Side chains at the interface of a minibinder and an archaeal exosome protein

The target is an archaeal exosome protein, or possibly one domain of it. Its site consists mainly of two helices and the loops beside them, where nonpolar side chains lie among polar and charged ones.

Target sequence: MGLHSVSWSVNVSALDQMKLIEDSLKWIAGEKSSIEITKDKSFHGAKQYYIEAKNNNKKDSQKSLERLGEEVLREILELGVQTRVDDNKFFHIRLELSELVRGEVSLANEKTVSSTVKGKFKIESYPGDSTIKVISNLIEELIDSAK

The starting binder, 88 residues long: DDDDDDDDDDDDEEVKILKKIIEKLLGPGAKKQIKRMRKSPNPRAKLIADNFEESVENFIDSVKKGELTLEELENSLKFYMDVMLKDQ

Predicted structure:
């Protein structure tokens, strides 16, 4: 019981570090994740890329959440899980891209000045179960096992 | 002109202007931070730093050719600045 799937995504400009970003997304989403890149143009013609790594494997999705690490998982609990769960059973996380490309995980916040990486976990729950309770229990289990 | 402080052609003046813009956007201490990142115990930070000068030259070329806007250049530099600030 836990997670169906995960996706991690980011919007970037046309930069020569695209490979580094793809590698970072694949690392946190799992080696078997699929990468999709959508090329777009901004209002004034600048190139923009939307990069998304998707993984539909339940175990890999749980590993992706585990990769946040004990400190970040505790921070999520302290900040409140309820604000990160939507009506469609998705749990949302935002990370700092500048840390992720360095191989580090850090939650983005309102003071983040660079691009953020958006994580989206589909919660697996029985009908009638609280999705907030399901994800809270999973995070607590991951923290306990990291000890 | 064979004893000029500048490079040899008109591209040198545009390159000089772009380099000044880049220095302003990066802020003071950027060269020192890049040197420190090259010695970072974090192998990904080292890789980013090792490629930095080439990336800047490529940005300059792309702007000169009209392939990269000044806004895109600024966004690219903000990314490097943020990475430099994180690698302490």
């Amino acid at each position: 019981m836990g997670l169906h799937s995960v996706s991690w995504s980011v919007n970037v400009s046309a930069l020569d570090q695209m490979k580094l970003i793809e590698d970072s997304l694949k690392w946190i989403a799992g080696e078997k994740s699929s990468i999709e890149i959508t090329k777009d143009k901004s209002f004034h013609g600048a190139k923009q890329y939307y990069i998304e790594a998707k993984n539909n494997n339940k175990k890999d999705s749980q590993k992706s959440l585990e990769r946040l690490g004990e400190e970040v998982l505790r921070e999520i609990l302290e900040l409140g899980v309820q604000t990160r769960v939507d009506d469609n059973k998705f749990f949302h996380i935002r990370l700092e891209l500048s840390e992720l490309v360095r191989g580090e995980v850090s939650l983005a916040n309102e003071k983040t000045v660079s691009s953020t990486v958006k994580g989206k976990f589909k919660i697996e729950s029985y009908p009638g179960d609280s999705t907030i309770k399901v994800i809270s229990n999973l995070i607590e289990e991951l923290i306990d096992s990291a000890k | 002109d064979d004893d000029d402080d500048d490079d040899d052609d008109d591209d040198d003046e545009e390159v000089k202007i772009l380099k000044k813009i880049i220095e302003k956007l990066l802020g003071p201490g950027a060269k020192k931070q890049i040197k420190r990142m090259r010695k970072s115990p974090n192998p990904r930070a080292k890789l980013i730093a090792d490629n930095f000068e080439e990336s800047v030259e490529n940005f300059i070329d792309s702007v000169k050719k009209g392939e990269l806007t000044l806004e895109e250049l600024e966004n690219s530099l903000k990314f490097y600045m943020d990475v430099m600030l994180k690698d302490q």

All structures and outcomes here come from computation, and none has been measured. Each mutant is made from the template, meaning the best design so far. Replacements are always in the binder.

Which way does predicted affinity move with p.Ile48Ser, p.Phe79Asn and p.Lys86Arg? Ile48, in binder helix 3, rests on target Leu20. In helix 4, Phe79 meets target Gln17, Leu97 and Val101, and Lys86 forms a salt bridge with target Glu96. It moves sharply downward. The mutant cannot be placed reliably on the target, plausibly because two nonpolar contacts give way to small polar groups.

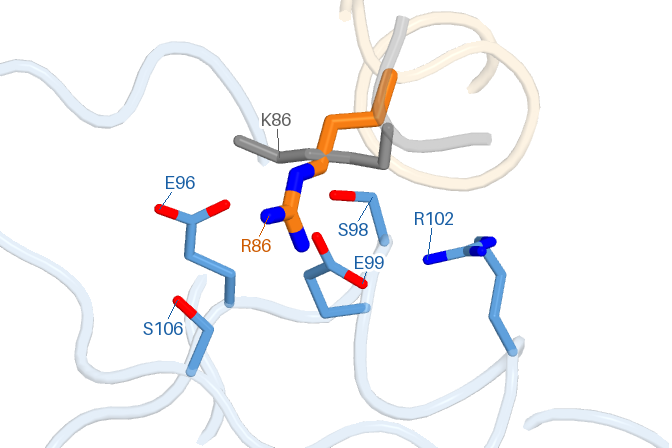
Close-up of p.Lys86Arg, overlaid on the template's pose near target Glu96, Glu99 and Arg102, with the old side chain gray, the new one orange and target residues blue. In every panel, a dashed line is a polar contact in that particular model; a bond that most other predictions lack is treated as absent in the text.

Would modelled binding strengthen with p.Glu71Arg, p.Asp82Glu and p.Lys86Ser, all in helix 4? Glu71 grazes target His44, Asp82 hydrogen-bonds to target Ser98 and Ser114, and Lys86 pairs with target Glu96. No, it is predicted to weaken. The new contacts are uncertain, but serine cannot supply lysine's charge, which may contribute.

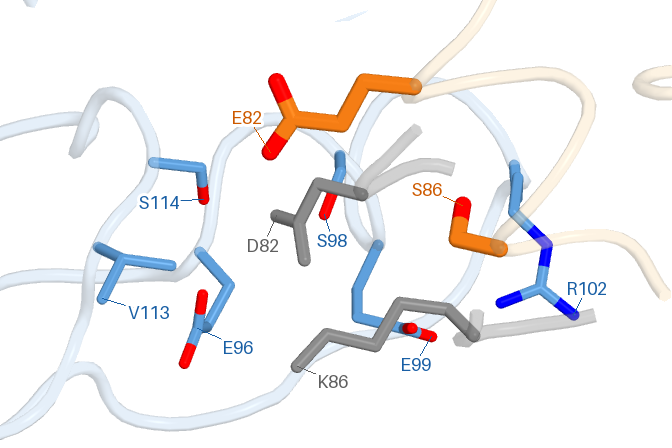
Replacements p.Lys86Ser and p.Asp82Glu near target Glu96, Ser98 and Ser114.

Is the mutant with p.Asn42Lys and p.Tyr80Met expected to be a tighter or a looser binder? Asn42, in a loop, hydrogen-bonds to the backbone of target Arg102, and Tyr80 in helix 4 brushes target Asp16 and Gln17. It is predicted to be tighter and becomes the template. Lys42 forms a salt bridge with target Glu104, which may outweigh its closeness to the like-charged Arg102. Met80 only skims Gln17, while binder Asn51 and Phe52 gain contacts with that target residue.

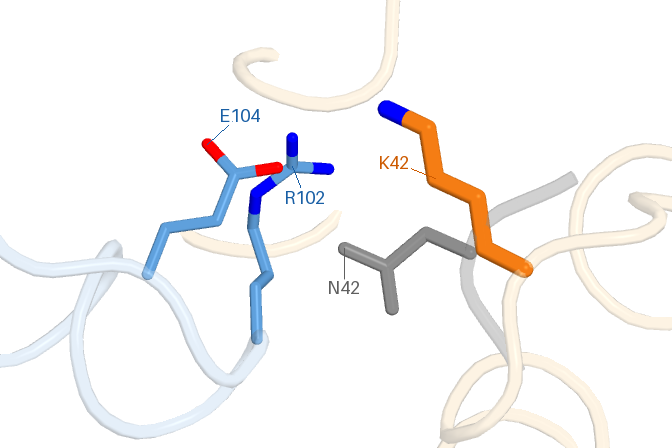
Replacement p.Asn42Lys beside target Arg102 and Glu104.

Where does predicted affinity go with p.Gln33Leu, p.Ile48Leu and p.Ser62Lys? Ile48 now lies against target Leu20, Val101 and Arg102, whereas Gln33 in helix 2 and Ser62 in helix 3 make no lasting target contact. Computed affinity falls steeply. No dependable arrangement emerges, so the contacts cannot show which replacement is responsible.

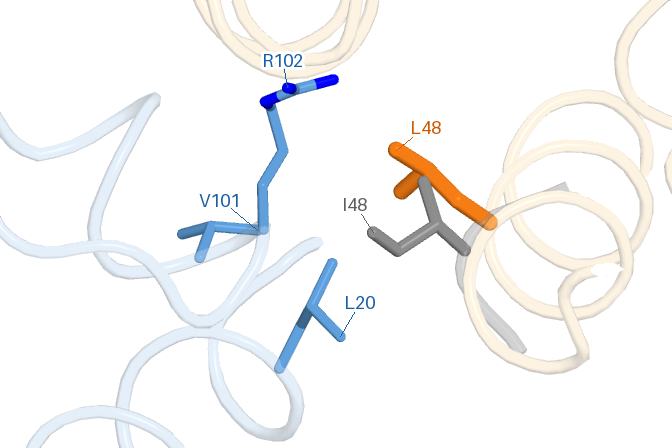
Replacement p.Ile48Leu, overlaid on the template's pose, with target Leu20, Val101 and Arg102.

If the binder carries p.Ser55Asn, p.Asn75Asp and p.Asp82Ala, is it predicted to bind more strongly? Ser55 in helix 3 hydrogen-bonds to target Asp16 and Gln17. In helix 4, Asn75 touches target Ser13, and Asp82 just reaches target Ser98 and Ser114. No, modelled binding is much weaker, with no trustworthy placement. Possibly the larger asparagine cannot reproduce serine's hydrogen bonds.

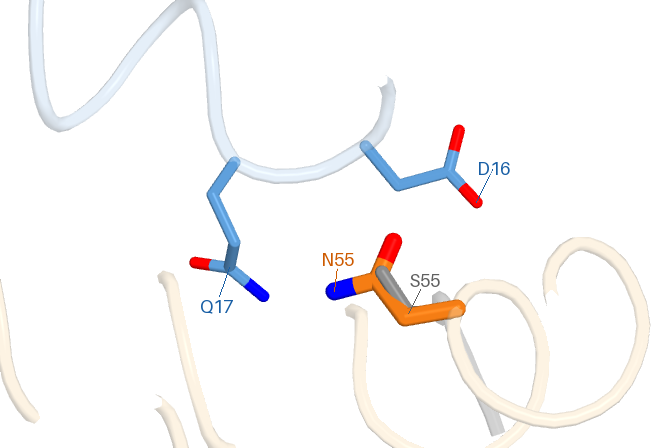
Replacement p.Ser55Asn with target Asp16 and Gln17.

In which direction do p.Arg44Lys and p.Glu71Asn push computed affinity? Arg44 in helix 3 hydrogen-bonds to the backbone of target Val101, and Glu71 leans on target Ala46. The prediction is far downward. The bound geometry is unresolved, though lysine may miss the backbone bond despite keeping the charge.

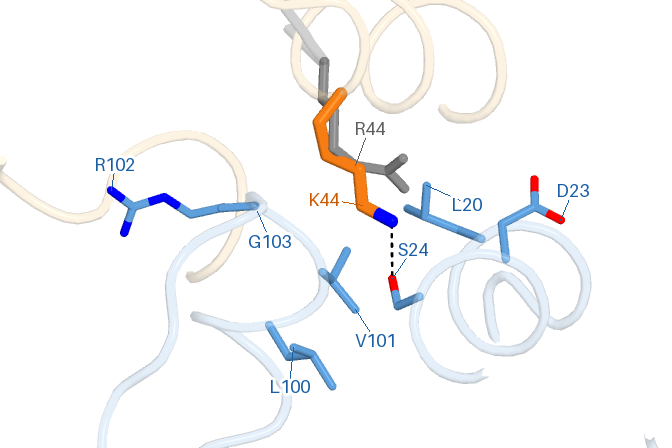
Replacement p.Arg44Lys near target Asp23, Ser24 and Val101.

Would p.Glu72Leu and p.Lys86Tyr strengthen predicted binding? Glu72 in helix 4 contacts target Leu15, Ala46 and Lys47, bonding to the backbone of the last, and Lys86 still pairs with target Glu96. No, binding is expected to weaken greatly. Without a reliable complex the reason is an inference, but leucine's side chain cannot hydrogen-bond and tyrosine lacks a positive charge.

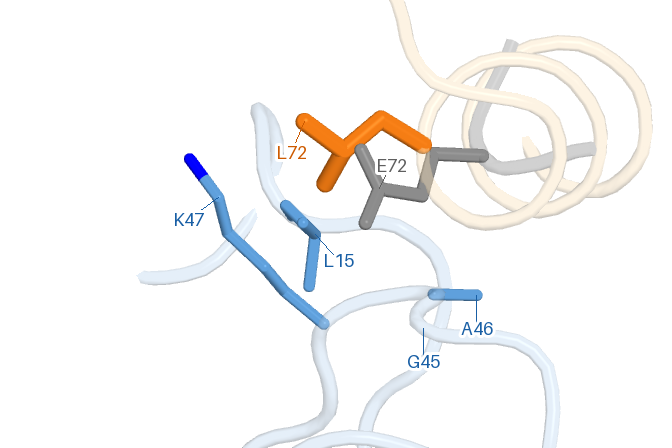
Replacement p.Glu72Leu, overlaid on the template's pose, with target Leu15, Ala46 and Lys47.

Are p.Leu68Val, p.Glu72Ile and p.Asp82Tyr expected to make a tighter or a looser binder? Leu68, in a loop, touches target Leu15, Glu72 holds the backbone of target Lys47, and Asp82 skims target Ser98 and Ser114. The mutant is computed to be much looser, and its position is uncertain. Losing the Glu72 hydrogen bond may again matter, as may tyrosine's bulk.

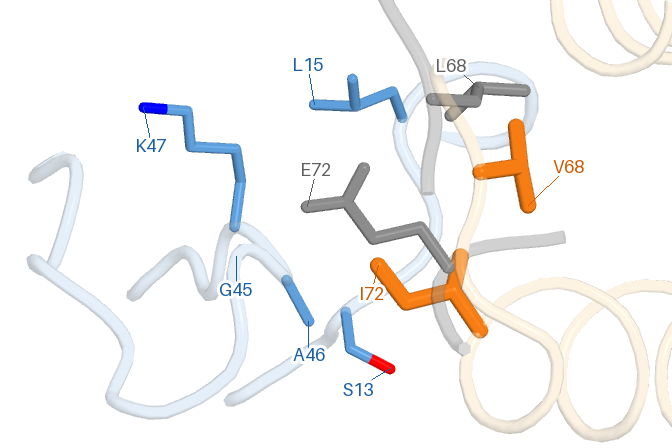
Replacements p.Glu72Ile and p.Leu68Val near target Leu15, Ala46 and Lys47.

Which way does modelled affinity move with p.Arg44Gly, p.Ala45Pro and p.Asn51Pro, all in helix 3? Arg44 bonds to the backbone of target Val101, Ala45 has no regular partner, and Asn51 bonds to target Gln17. Predicted affinity moves upward, and this mutant is the new template. The binder shifts, setting Pro45 against target Gly103 and Glu104, Pro51 against target Asp23, and Gly44 lightly against target Trp27 and Gly103. Binder Gln33 and Met37 now reach target Arg102, while binder Ile48 leaves target Leu20 and Val101. Glycine and proline often disturb helices, and here they may reshape one to suit the surface.

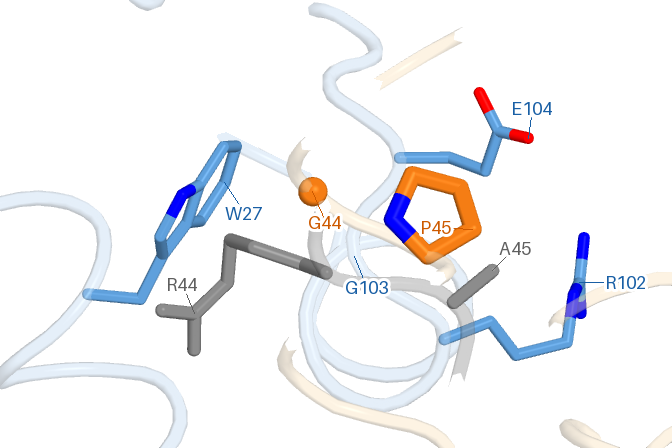
Replacements p.Arg44Gly and p.Ala45Pro near target Trp27, Gly103 and Glu104, with the old binder overlaid on the new pose.

Does computed binding get stronger with p.Met37His, p.Ser55Gly and p.Gln88Arg? Met37 in helix 2 touches target Arg102, Ser55 engages target Gln17 and Leu20, and the terminal Gln88 has no steady partner. No, predicted binding is far weaker. Neither His37 nor Arg88 holds the target, and Gly55 bonds to Gln17 through its backbone. The binder slides, and Lys42 loses its salt bridge. New bonds from binder Asn58 and Ser62 apparently fail to compensate.

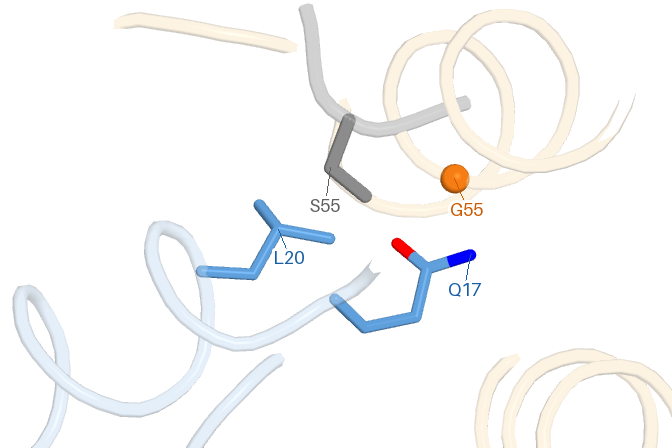
Replacement p.Ser55Gly with target Gln17 and Leu20.

Is the mutant with p.Pro45Ser, p.Phe52Val and p.Lys86Tyr predicted to be tighter or looser than the template? Pro45 sits on target Gly103 and Glu104, Phe52 in helix 3 covers target Leu20, and Lys86 pairs with target Glu96. It is modelled as far looser. Ser45 bonds to the backbone of target Arg102 and Val52 still meets Leu20, but Tyr86 finds no partner. The salt bridges from binder positions 42 and 86 are both gone, a likely part of the cost.

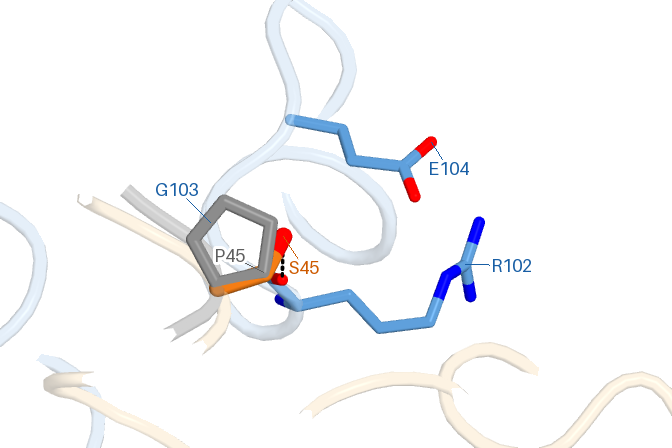
Replacement p.Pro45Ser beside target Arg102, Gly103 and Glu104.

What happens to predicted affinity with p.Pro45Asp, p.Phe52Glu and p.Phe79Tyr? Pro45 adjoins target Gly103 and Glu104, Phe52 covers target Leu20, and Phe79 nestles among target Ala14, Gln17, Leu20, Ile21, Leu97 and Val101. Computed affinity drops heavily, leaving no credible placement. An acid near Glu104 could be repelled, and the added charge and hydroxyl probably suit the nonpolar patch poorly.

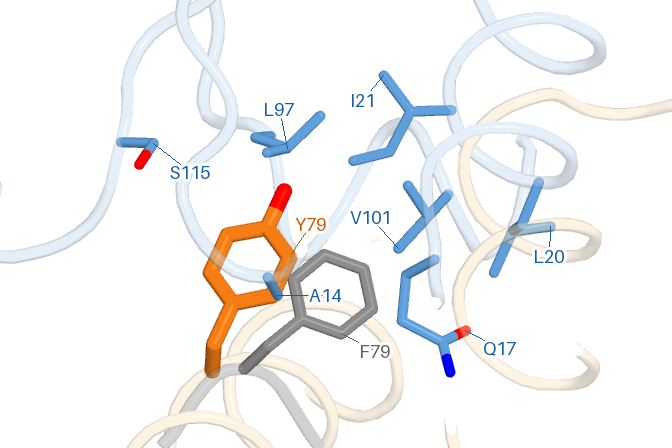
Replacement p.Phe79Tyr, overlaid on the template's pose, among target Leu20, Ile21, Leu97 and Val101.

Would the binder be expected to hold more strongly with p.Phe52Ile, p.Asn75Arg and p.Phe79Ser? Phe52 contacts target Leu20, Asn75 bonds to the backbone of target Ser13, and Phe79 spans both target helices. No, it is predicted to hold much more weakly. The new contacts are unknown, but serine probably leaves the space of the Phe79 ring unfilled.

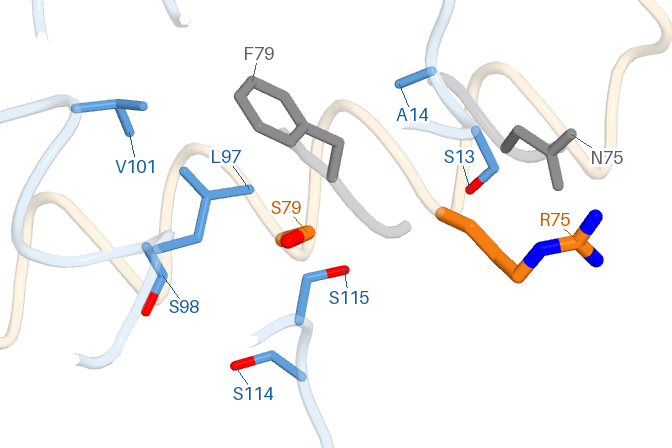
Replacements p.Phe79Ser and p.Asn75Arg, overlaid on the template's pose, with target Ser13, Leu97 and Val101.

Is modelled binding tighter or looser with p.Gln33Leu, p.Ile48Leu and p.Phe59Leu? Gln33 touches target Arg102, Ile48 touches target Arg102 and Gly103, and Phe59 in helix 3 grazes target Asp16 and Gln17. It is predicted to be tighter, and the mutant takes over as template. Leu48 settles against target Asp23, Ser24 and Val101, while Leu33 and Leu59 keep their predecessors' partners. The same replacements at 33 and 48 fare badly alongside p.Ser62Lys on an earlier template, so their value seems to depend on the pose or on the accompanying change.

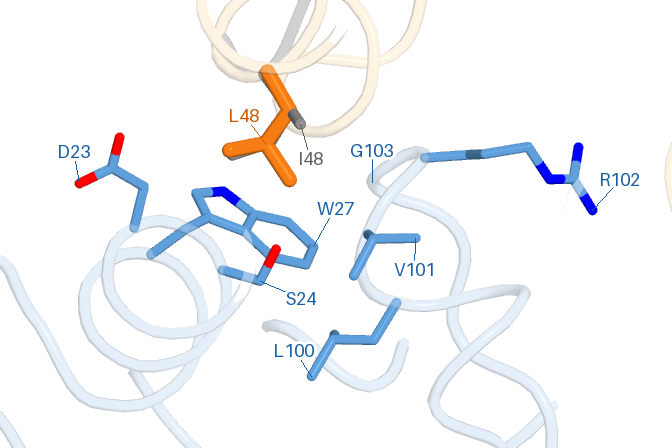
Replacement p.Ile48Leu near target Asp23, Ser24, Trp27 and Val101.

Which way do p.Lys42Asn and p.Ser76Met take computed affinity? Lys42 pairs with target Glu104, and Ser76 in helix 4 hydrogen-bonds to target Asp16. Predicted affinity goes steeply downward. Asn42 has no lasting contact, and Met76 lies against target Ala14 and Asp16 without the hydrogen bond. Binder Asn75 loses target Ser13, and binder Phe79 loses target Leu20. Both the missing salt bridge and crowding by methionine may contribute.

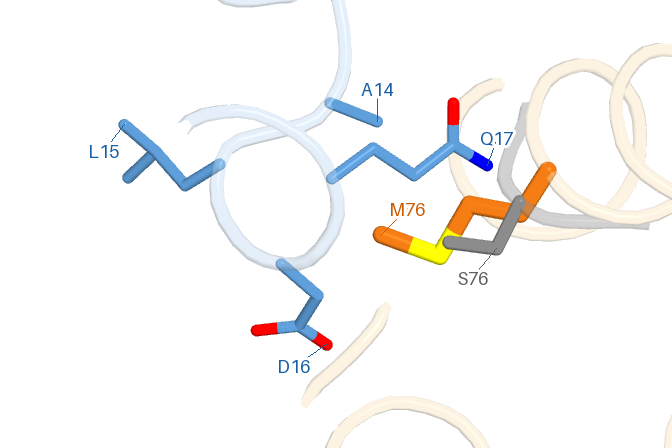
Replacement p.Ser76Met beside target Ala14, Asp16 and Gln17.

Would p.Leu47Met and p.Leu48Ser make predicted binding stronger? In helix 3, Leu47 brushes target Trp27, and Leu48 contacts target Asp23, Ser24 and Val101. No, computed binding is far weaker, and the complex is poorly defined. Both mutants with serine at 48 fare badly, suggesting that this position needs nonpolar bulk.

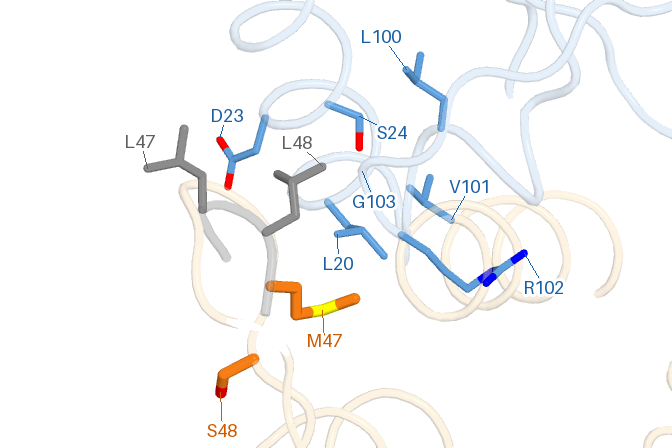
Replacements p.Leu48Ser and p.Leu47Met, overlaid on the template's pose, near target Asp23, Ser24 and Val101.

The best design carries p.Gln33Leu, p.Asn42Lys, p.Arg44Gly, p.Ala45Pro, p.Ile48Leu, p.Asn51Pro, p.Phe59Leu and p.Tyr80Met. It is predicted to bind far better than the starting binder, and its interface is modelled with confidence.

Its sequence: DDDDDDDDDDDDEEVKILKKIIEKLLGPGAKKLIKRMRKSPKPGPKLLADPFEESVENLIDSVKKGELTLEELENSLKFMMDVMLKDQ

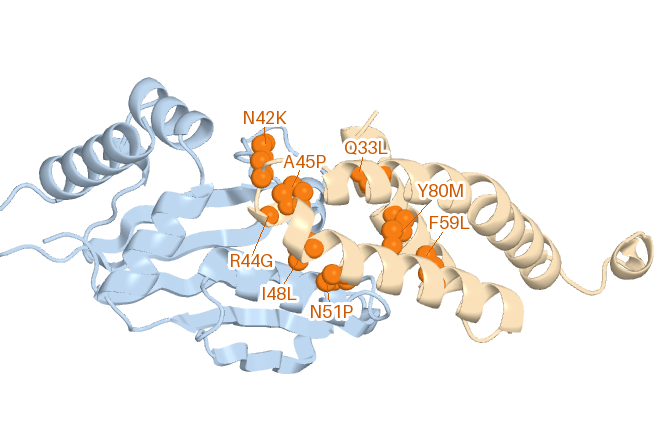
The whole final complex, with the target pale blue, the binder pale orange and side chains that differ from the start as orange spheres.

Because every mutant combines replacements, the lessons for single positions are inferences. The predictions favor a nonpolar center on the binder: phenylalanine at 79 among target Leu20, Ile21, Leu97 and Val101, phenylalanine at 52 over target Leu20, and, in the final pose, leucine at 48 against target Val101. Nearby, binder Leu33, Met37 and Val83 lie against target Arg102, and binder Pro45 fits onto target Gly103.

Around that center, the predictions favor complementary charges, with binder Lys42, Lys86 and Asp87 facing target Glu104, Glu96 and Arg102 respectively. They also favor small polar side chains, with binder Ser55, Asn75 and Ser76 bonding to target Gln17, the Ser13 backbone and Asp16. They disfavor mutants that put polar groups at 48, 52 or 79, remove either lysine, or enlarge the small hydrogen-bonding residues.